The target was an ASCH domain-containing protein.

Target sequence: MKAFAPGQRWTYRTRPGEETSTLLVLGRDQSAAGQVAVSIRIEDITLRPPIGGVVTDLMHAPIEETALEQSVTELLQEGLPLPGDLGSYEDWRLAFEKGDAGAFDLPLADTLDLIDRAAEHQPPSLEHPLFRKANVRIIASFGDEEEEPQPVRGQGRGGQA

Starting binder sequence: MKRYERIIVEIFKLGSPIPALIYDAVLDENGNLVKLKKKKYGPIDEELAEEILDFVLEVFRNR

Computed backbone of the complex, before any changes:
């Protein structure tokens, strides 16, 4: 078991092309439900959020402890000073302690792929006023994949037109 | 051979490079929602998120 603590810098199993990337542990937090998350800063990556251009330095991502344990490879340094602006982390932490936020539960490279899904398609109608209040990425695919759903008597949409 | 459409809707709080909430929806050939997963990673207006999902699903249903 690896003991994550603020100020640690680790290498990890990266996405192809990000082999120089490292992470800095910002903190370790536990939710009311007992989930343990490790908040990290990640440098030397390439993320393309739906707006805001390319991000090479992700100042905060919350990763479930066991997923991060499976991702890291070498502890490079300990006791490093934390960044001066931890606002994103602290905002997330307050919500996490109340059960209003969570952590990514995939190995770090897979988490970055989830965050950075290629938006090969714009949604058909992105000019709608709803999209001024949040940024949205939509990924659509056709398939007969192994995740084929069973017919479900859901409570939500009734399928009426 | 059944054909399903999978629609992933990632919703980001303004100014955030990571999603606060992800919907993973599966539609049948008629555009009916047959499966929906929701994972919340950060604080976000959930009423807004539901309005966004409904709009997106209506768009894909009406293609």
């Amino acid at each position: 078991m690896k003991a994550f603590a603020p100020g640690q810098r680790w290498t990890y199993r990266t996405r192809p092309g990000e082999e120089t990337s490292t992470l800095l542990v910002l903190g370790r937090d536990q939710s009311a439900a007992g989930q343990v998350a490790v908040s990290i800063r990640i440098e030397d990556i390439t993320l393309r959020p739906p707006i805001g251009g390319v991000v090479t330095d992700l100042m905060h991502a919350p990763i479930e402890e066991t997923a991060l344990e499976q991702s890291v490879t070498e502890l490079l340094q300990e006791g490093l000073p934390l960044p001066g602006d931890l606002g994103s982390y602290e905002d997330w932490r307050l919500a996490f302690e109340k059960g209003d936020a969570g952590a990514f539960d995939l190995p770090l490279a897979d988490t970055l792929d989830l965050i950075d899904r290629a938006a090969e398609h714009q949604p058909p109608s992105l000019e709608h006023p709803l999209f001024r209040k949040a940024n949205v990425r939509i990924i659509a695919s056709f398939g007969d994949e192994e995740e084929e759903p069973q017919p479900v008597r859901g409570q939500g949409r009734g399928g009426q037109a | 051979m059944k054909r399903y459409e999978r629609i992933i809707v990632e919703i980001f709080k303004l100014g955030s490079p990571i999603p606060a909430l992800i919907y993973d929806a599966v539609l049948d050939e008629n555009g009916n929602l047959v499966k929906l997963k929701k994972k919340k990673y950060g604080p976000i207006d959930e009423e807004l998120a539901e309005e966004i999902l409904d709009f997106v699903l209506e768009v894909f249903r009406n293609r």

All the structures and binding outcomes here came from prediction, and none was measured.

The first mutant paired Glu5→Pro with Tyr41→Arg in the binder, and the modelled interaction got much weaker. Glu5, in the first strand, had rested against target Phe142. Tyr41, in a loop, had lain against target Ala103 and Phe104 while its backbone hydrogen-bonded to Trp92 and Gly102. The mutant could not be placed reliably on the target. Proline may have disrupted the strand, and arginine may have suited the nonpolar patch poorly, but the two effects could not be separated.

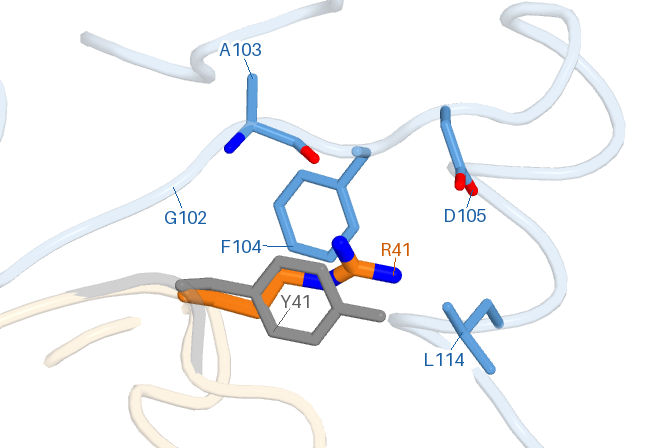
Tyr41→Arg overlaid on the parent's pose near target Gly102, Ala103 and Phe104, with the old side chain in gray, the new one in orange and target residues in blue. Dashes in these pictures mark polar contacts in a single prediction; some don't hold up in repeat predictions, and the text doesn't count them.

Glu5→Arg with Lys37→Asn, also made on the starting binder, was predicted to be advantageous. Arg5 kept the contact with target Phe142, reached Gly143 and formed a backbone hydrogen bond with Ser141. Nearby, binder Tyr4 traded its backbone bond to target Gly143 for contacts with His121. Position 37 had no consistent partner before or after, so Arg5 seemed the likelier contributor, although it was not tested alone. This mutant became the parent sequence.

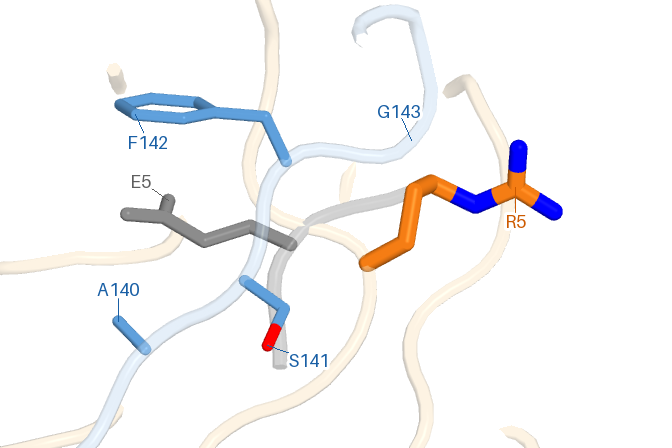
Glu5→Arg beside target Ser141, Phe142 and Gly143.

With Glu10→Asp alone, the modelled interaction got stronger. Glu10, in the first strand, had made a backbone hydrogen bond and a salt bridge with target Arg137. Asp10 kept both, gave up a contact with target Ile139 and added a salt bridge to Arg117. Aspartate holds the same charge one methylene closer to the backbone, which may have fitted these arginines better. Asp10 was carried forward into the parent sequence.

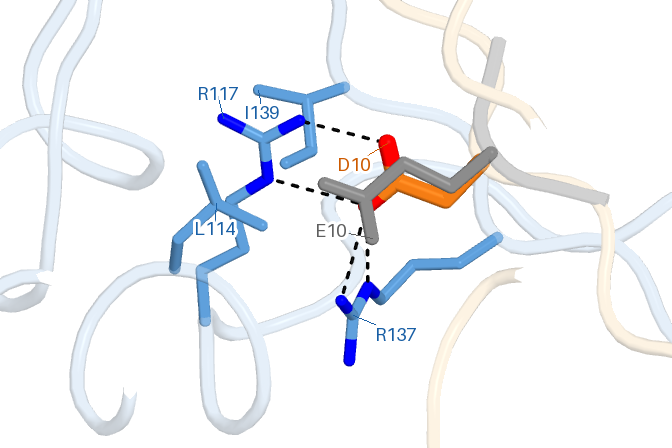
Glu10→Asp with target Arg117, Arg137 and Ile139.

Combining Tyr4→Met and Pro19→Ile was predicted to be severely damaging. Tyr4 had only grazed target Gly143, Glu146 and Glu148, whereas Pro19 had sat against the hydrophobic target residues Phe104 and Ile115. No trustworthy binding mode emerged for the mutant. The proline ring may have held its loop in shape as well as filling that patch, though a cost from Met4 could not be excluded.

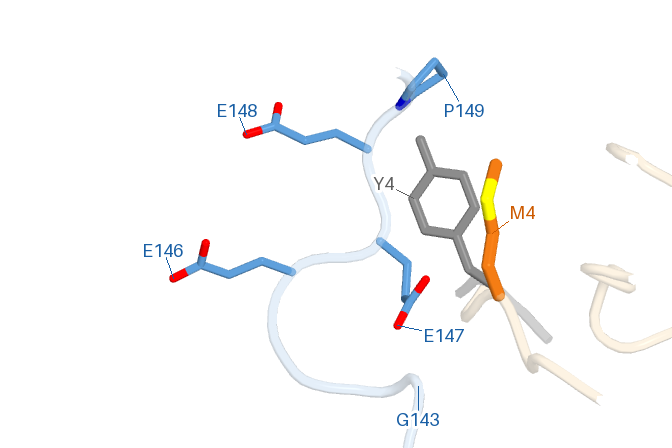
Tyr4→Met near target Gly143, Glu146 and Glu148.

Next came Lys40→Arg, Glu51→Asp and Arg63→Gln, which together strengthened the modelled interaction. Lys40, in the third strand, had hydrogen-bonded to the backbone of target Asp100. Arg40 bonded to the backbone of target Gly99 instead, stayed against Asp100 and gained a main-chain bond with Gly102. In the binder's helix, Asp51 touched target Leu130 as glutamate had, while Gln63 lost a faint contact with target His121. Better anchoring at position 40 was a plausible but unproven explanation. All three substitutions joined the parent sequence.

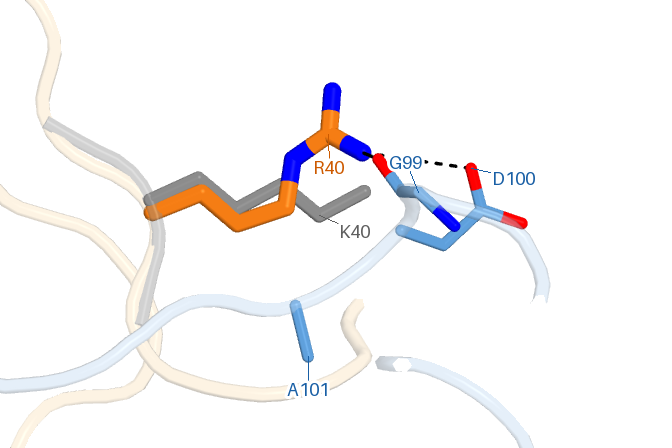
Lys40→Arg alongside target Gly99, Asp100 and Ala101.

The single substitution Asp10→Asn made the modelled interaction far weaker. The salt bridges to target Arg117 and Arg137 disappeared, and the binder's first strand slipped by two residues. Asn10 now paired with target Ile139, binder Arg6 with target Gly143, and binder Tyr4 with target Glu145. Since asparagine is nearly the same size as aspartate but neutral, the charge probably helped to set the strand's register. Backbone hydrogen bonds alone can often be satisfied in several alignments.

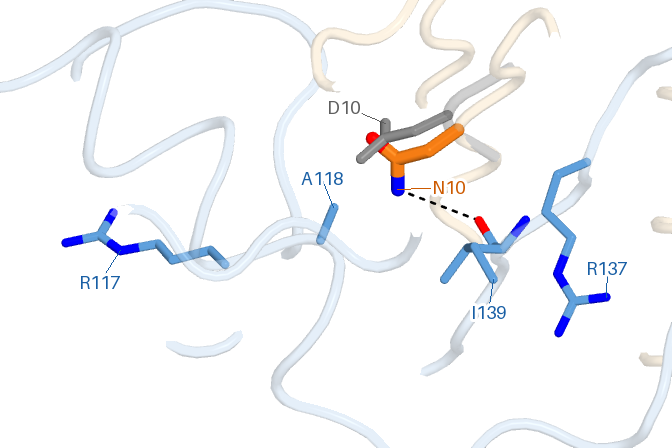
Asp10→Asn with target Arg117, Arg137 and Ile139.

A mutant carrying Arg5→Leu, Asp10→Glu and Tyr41→Phe was predicted to be heavily damaging to binding. In the parent sequence, these positions had met target Phe142, the Arg117 and Arg137 pair, and the Ala103 and Phe104 patch, respectively. The new complex was too uncertain to interpret. Phenylalanine kept the aromatic ring, and Tyr41's hydrogen bonds to the target had come from its backbone, so the missing hydroxyl could not simply be blamed.

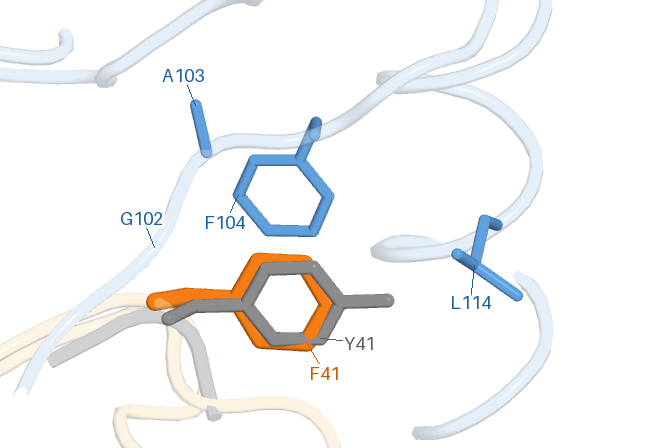
Tyr41→Phe near target Ala103, Phe104 and Leu114.

When Tyr4→Lys was combined with Phe12→Tyr, the modelled interaction got weaker. Lys4 preserved the backbone bond to target Gly143. Phe12 had nestled among target Pro50, Asn135 and Arg137, and Tyr12 kept the first two contacts but hydrogen-bonded to Arg137 instead of lying against it. A hydroxyl must shed water to enter an interface, so the new bond may not have repaid that cost. Losing the ring at position 4 could also have mattered.

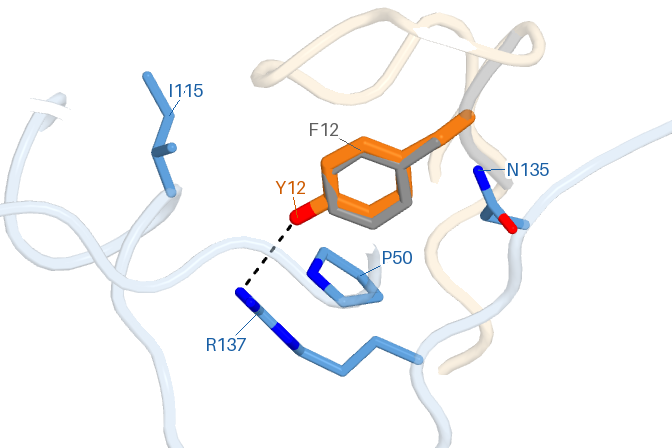
Phe12→Tyr among target Pro50, Asn135 and Arg137.

Tyr41→Ile, Pro43→Ile and Leu48→Val together weakened the modelled interaction sharply. Tyr41 had covered target Ala103 and Phe104, Pro43 had touched target Ala95, and Leu48 had reached from the helix to target Leu130 and Lys133. The prediction settled on no dependable arrangement. All the replacements were hydrophobic, but they were also branched close to the backbone, which suggested that shape and backbone preference mattered at one or more of these sites.

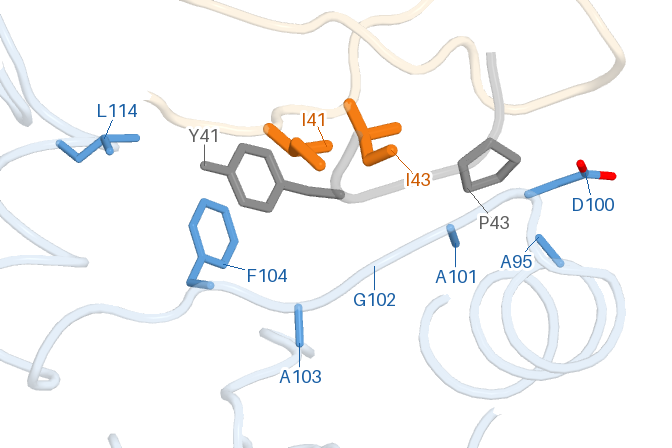
Tyr41→Ile and Pro43→Ile overlaid on the parent's pose near target Ala95, Ala103 and Phe104.

The combination of Arg3→Asp, Phe12→Tyr and Lys39→Arg was predicted to be damaging. Reversing the charge at position 3 removed a salt bridge to target Asp144, while Arg39 maintained the one to target Asp105. Tyr12 added hydrogen bonds to target Arg137 and the backbone of Ile115, but binder Asp10 lost its salt bridge to that same arginine. The tyrosine may have competed for Arg137, and either lost charge pair could have outweighed the added bonds.

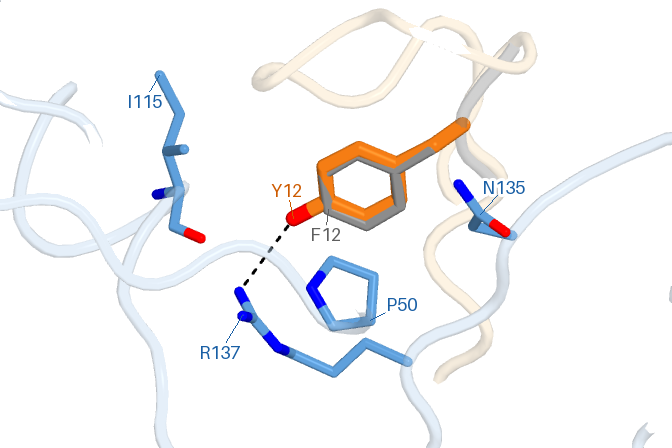
Phe12→Tyr with target Pro50, Ile115, Asn135 and Arg137.

The modelled interaction became much weaker with Asp24→Val, Arg40→Lys and Asp51→Glu. Arg40 had held the target loop from Gly99 to Gly102, Asp51 had touched target Leu130, and Asp24 had no lasting contact with the target. The mutant's placement was unreliable, and the contacts did not explain why. Lys40 and Glu51 had both been present in earlier parents that docked, which cast some suspicion on Val24, perhaps through an effect on the binder's own fold.

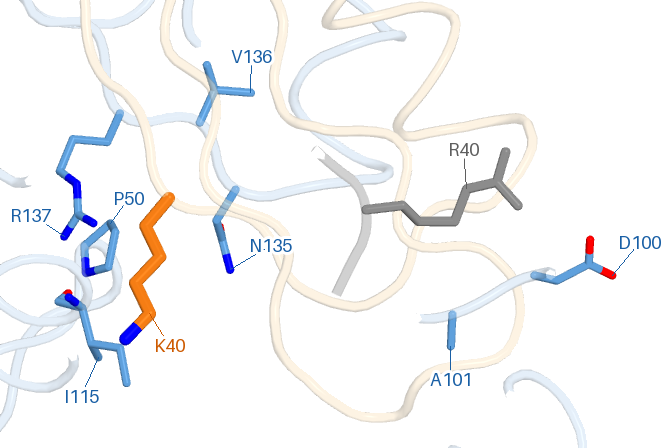
Arg40→Lys overlaid on the parent's pose, with target residues including Asp100 and Ala101.

For Val9→Ile, Phe12→Gln and Gly42→Ser, the predicted effect was very damaging. Val9 had only brushed target Val136 and Arg137, and Gly42 had lightly touched target Trp92 and the loop around Ala101. With no credible complex to inspect, the causes remained guesses. Glutamine removed the aromatic surface that had faced target Pro50, Asn135 and Arg137, and serine may have restricted a turn that needed glycine's flexibility.

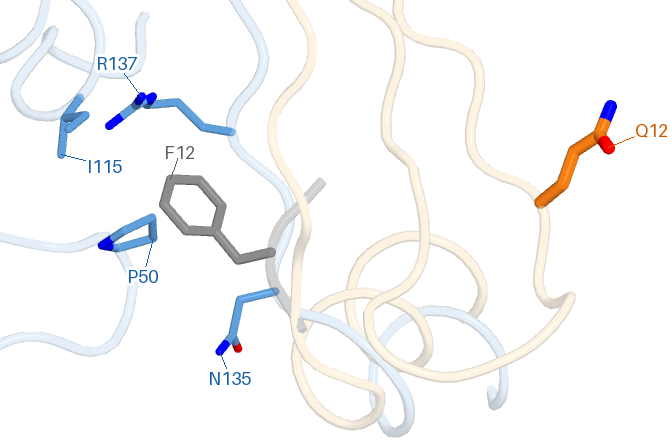
Phe12→Gln overlaid on the parent's pose near target Pro50, Asn135 and Arg137.

Introducing Leu14→Lys, Asp24→Glu and Phe60→Leu left the modelled interaction weaker. Lys14 retained leucine's contacts with target Lys133 and Ala134, adding one with Arg132 and a backbone bond to Lys133. Glu24 still had no regular partner on the target. Phe60 had spanned target His121, Ile138 and Ala140, whereas Leu60 scarcely reached Ile138. That lost packing was a likely cost, though placing lysine beside two basic target residues might have been another.

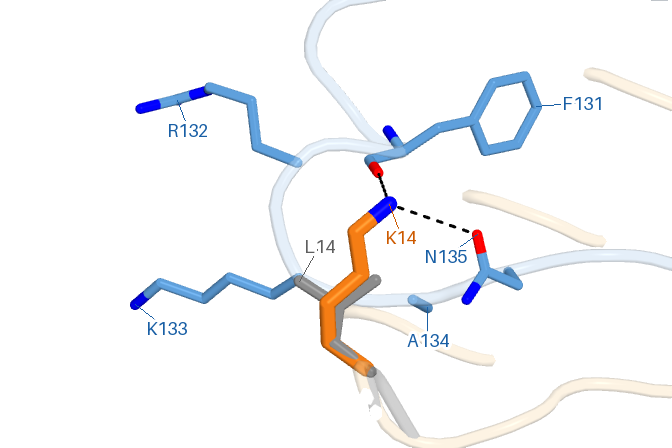
Leu14→Lys beside target Arg132, Lys133 and Ala134.

On its own, Ile18→Val was predicted to be tolerated, leaving binding about level with the parent sequence. Valine met the same target residues from this loop position, namely Leu58, Phe104 and Ile115, although binder Leu48 lost touch with target Leu130. The patch apparently did not need isoleucine's extra carbon. With no clear gain, the parent sequence kept Ile18.

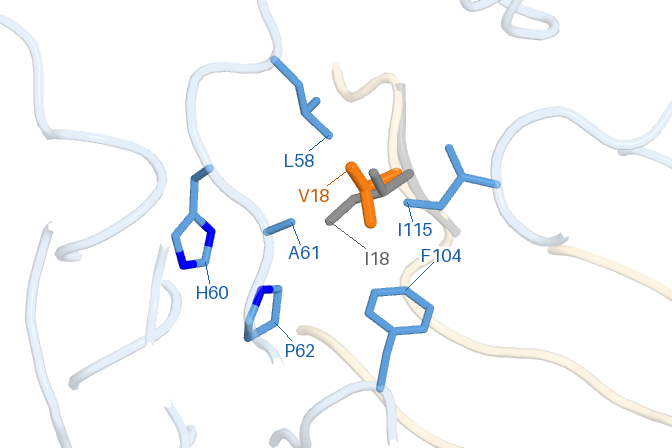
Ile18→Val among target Leu58, Phe104 and Ile115.

Arg6→Asn plus Asp10→Glu gave a far weaker modelled interaction. Asn6 kept the backbone bond to target Ser141, and Glu10 kept the salt bridges to target Arg117 and Arg137. Binder Leu48 lost its contact with target Leu130, but that had also happened in the tolerated Val18 mutant. The contacts therefore did not account for the drop. The longer glutamate may have made its bridges less comfortably, or the Arg6 side chain may have had an unseen role.

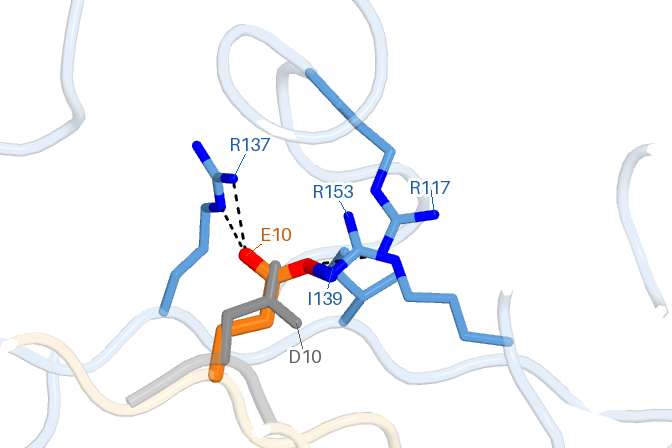
Asp10→Glu with target Arg117, Arg137, Ile139 and Arg153.

Tyr4→Leu, Asp10→Glu and Gln63→Val were together predicted to be strongly damaging. Leu4 maintained the backbone bond to target Gly143, Val63 found no stable partner, and Glu10 again bridged both target arginines. Binder Ile8 gained packing against target Ile139, while binder Tyr41 lost its backbone bond to target Gly102. These modest changes explained little. Every mutant that restored Glu10 had fared much worse, consistent with a preference for aspartate, but each had carried other substitutions too.

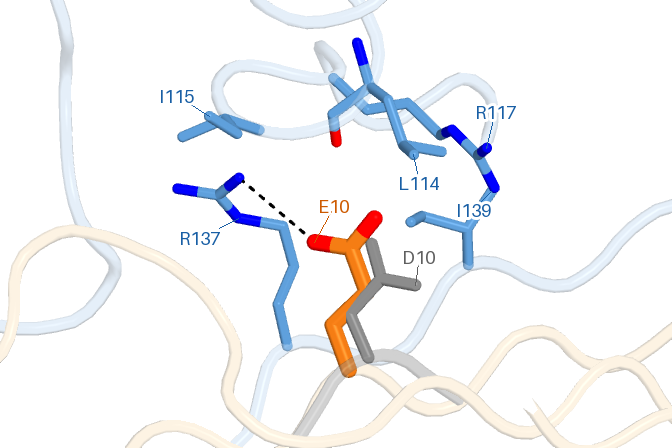
Asp10→Glu near target Leu114, Arg117, Arg137 and Ile139.

With Pro17→Asn, Pro19→Val and Phe55→Ile, the modelled interaction weakened greatly. Pro17 had leaned on target Pro49 and Leu58, Pro19 on target Phe104 and Ile115, and Phe55 on target Pro124, His128, Leu130 and Phe131. No convincing complex was obtained. Removing both prolines may have loosened the loop, and isoleucine may have been too small to replace the helix's aromatic ring, but neither effect was isolated.

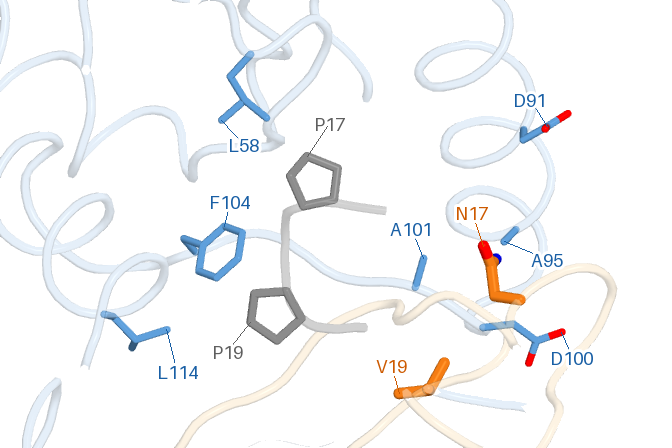
Pro17→Asn and Pro19→Val overlaid on the parent's pose, with target Leu58, Phe104 and Leu114.

The best design overall was the parent sequence carrying Glu5→Arg, Glu10→Asp, Lys37→Asn, Lys40→Arg, Glu51→Asp and Arg63→Gln. Its modelled interaction was far stronger than that of the starting binder, and its interface was predicted with confidence.

Final binder sequence: MKRYRRIIVDIFKLGSPIPALIYDAVLDENGNLVKLNKKRYGPIDEELAEDILDFVLEVFRNQ

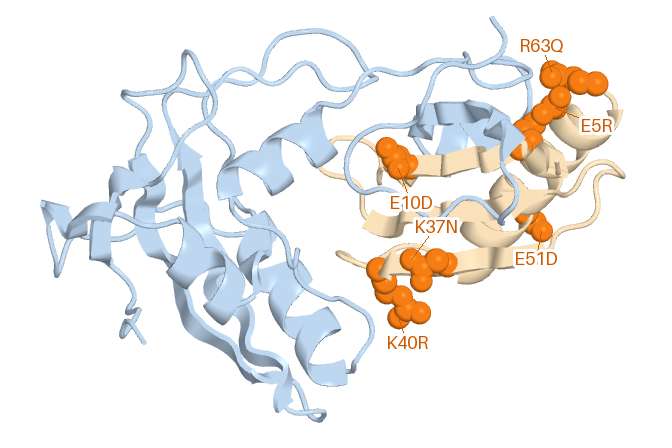
The whole final complex, with the target in pale blue, the binder in pale orange and side chains that differ from the start as orange spheres.

Taken together, the predictions favored a binder whose first strand paired with the target from Asn135 to Gly143, through the backbones of binder residues 4, 6, 8, 10 and 12. The clearest side-chain preference was for aspartate at position 10, a short acid facing target Arg117 and Arg137. In single substitutions it did better than glutamate and far better than asparagine. The favored design also set basic residues at 3 and 39 against target Asp144 and Asp105, and arginines at 5 and 40 beside target Phe142 and the Gly99 loop, although those two arrived with other substitutions.

Around that strand, the predictions favored aromatic and shape-matched nonpolar groups: binder Phe12 against target Pro50, Tyr41 against target Phe104, Phe55 against target Leu130 and Phe131, and Phe60 against target Ile138. The binder loop facing target Leu58 and Ile115 did best with prolines at 17 and 19, and accepted either isoleucine or valine between them. The changes to avoid were neutralizing or lengthening Asp10 and, more tentatively because they were only tried in combinations, making position 12 more polar, reversing the charge at 3, putting proline into the pairing strand, or removing the loop prolines and interface aromatics.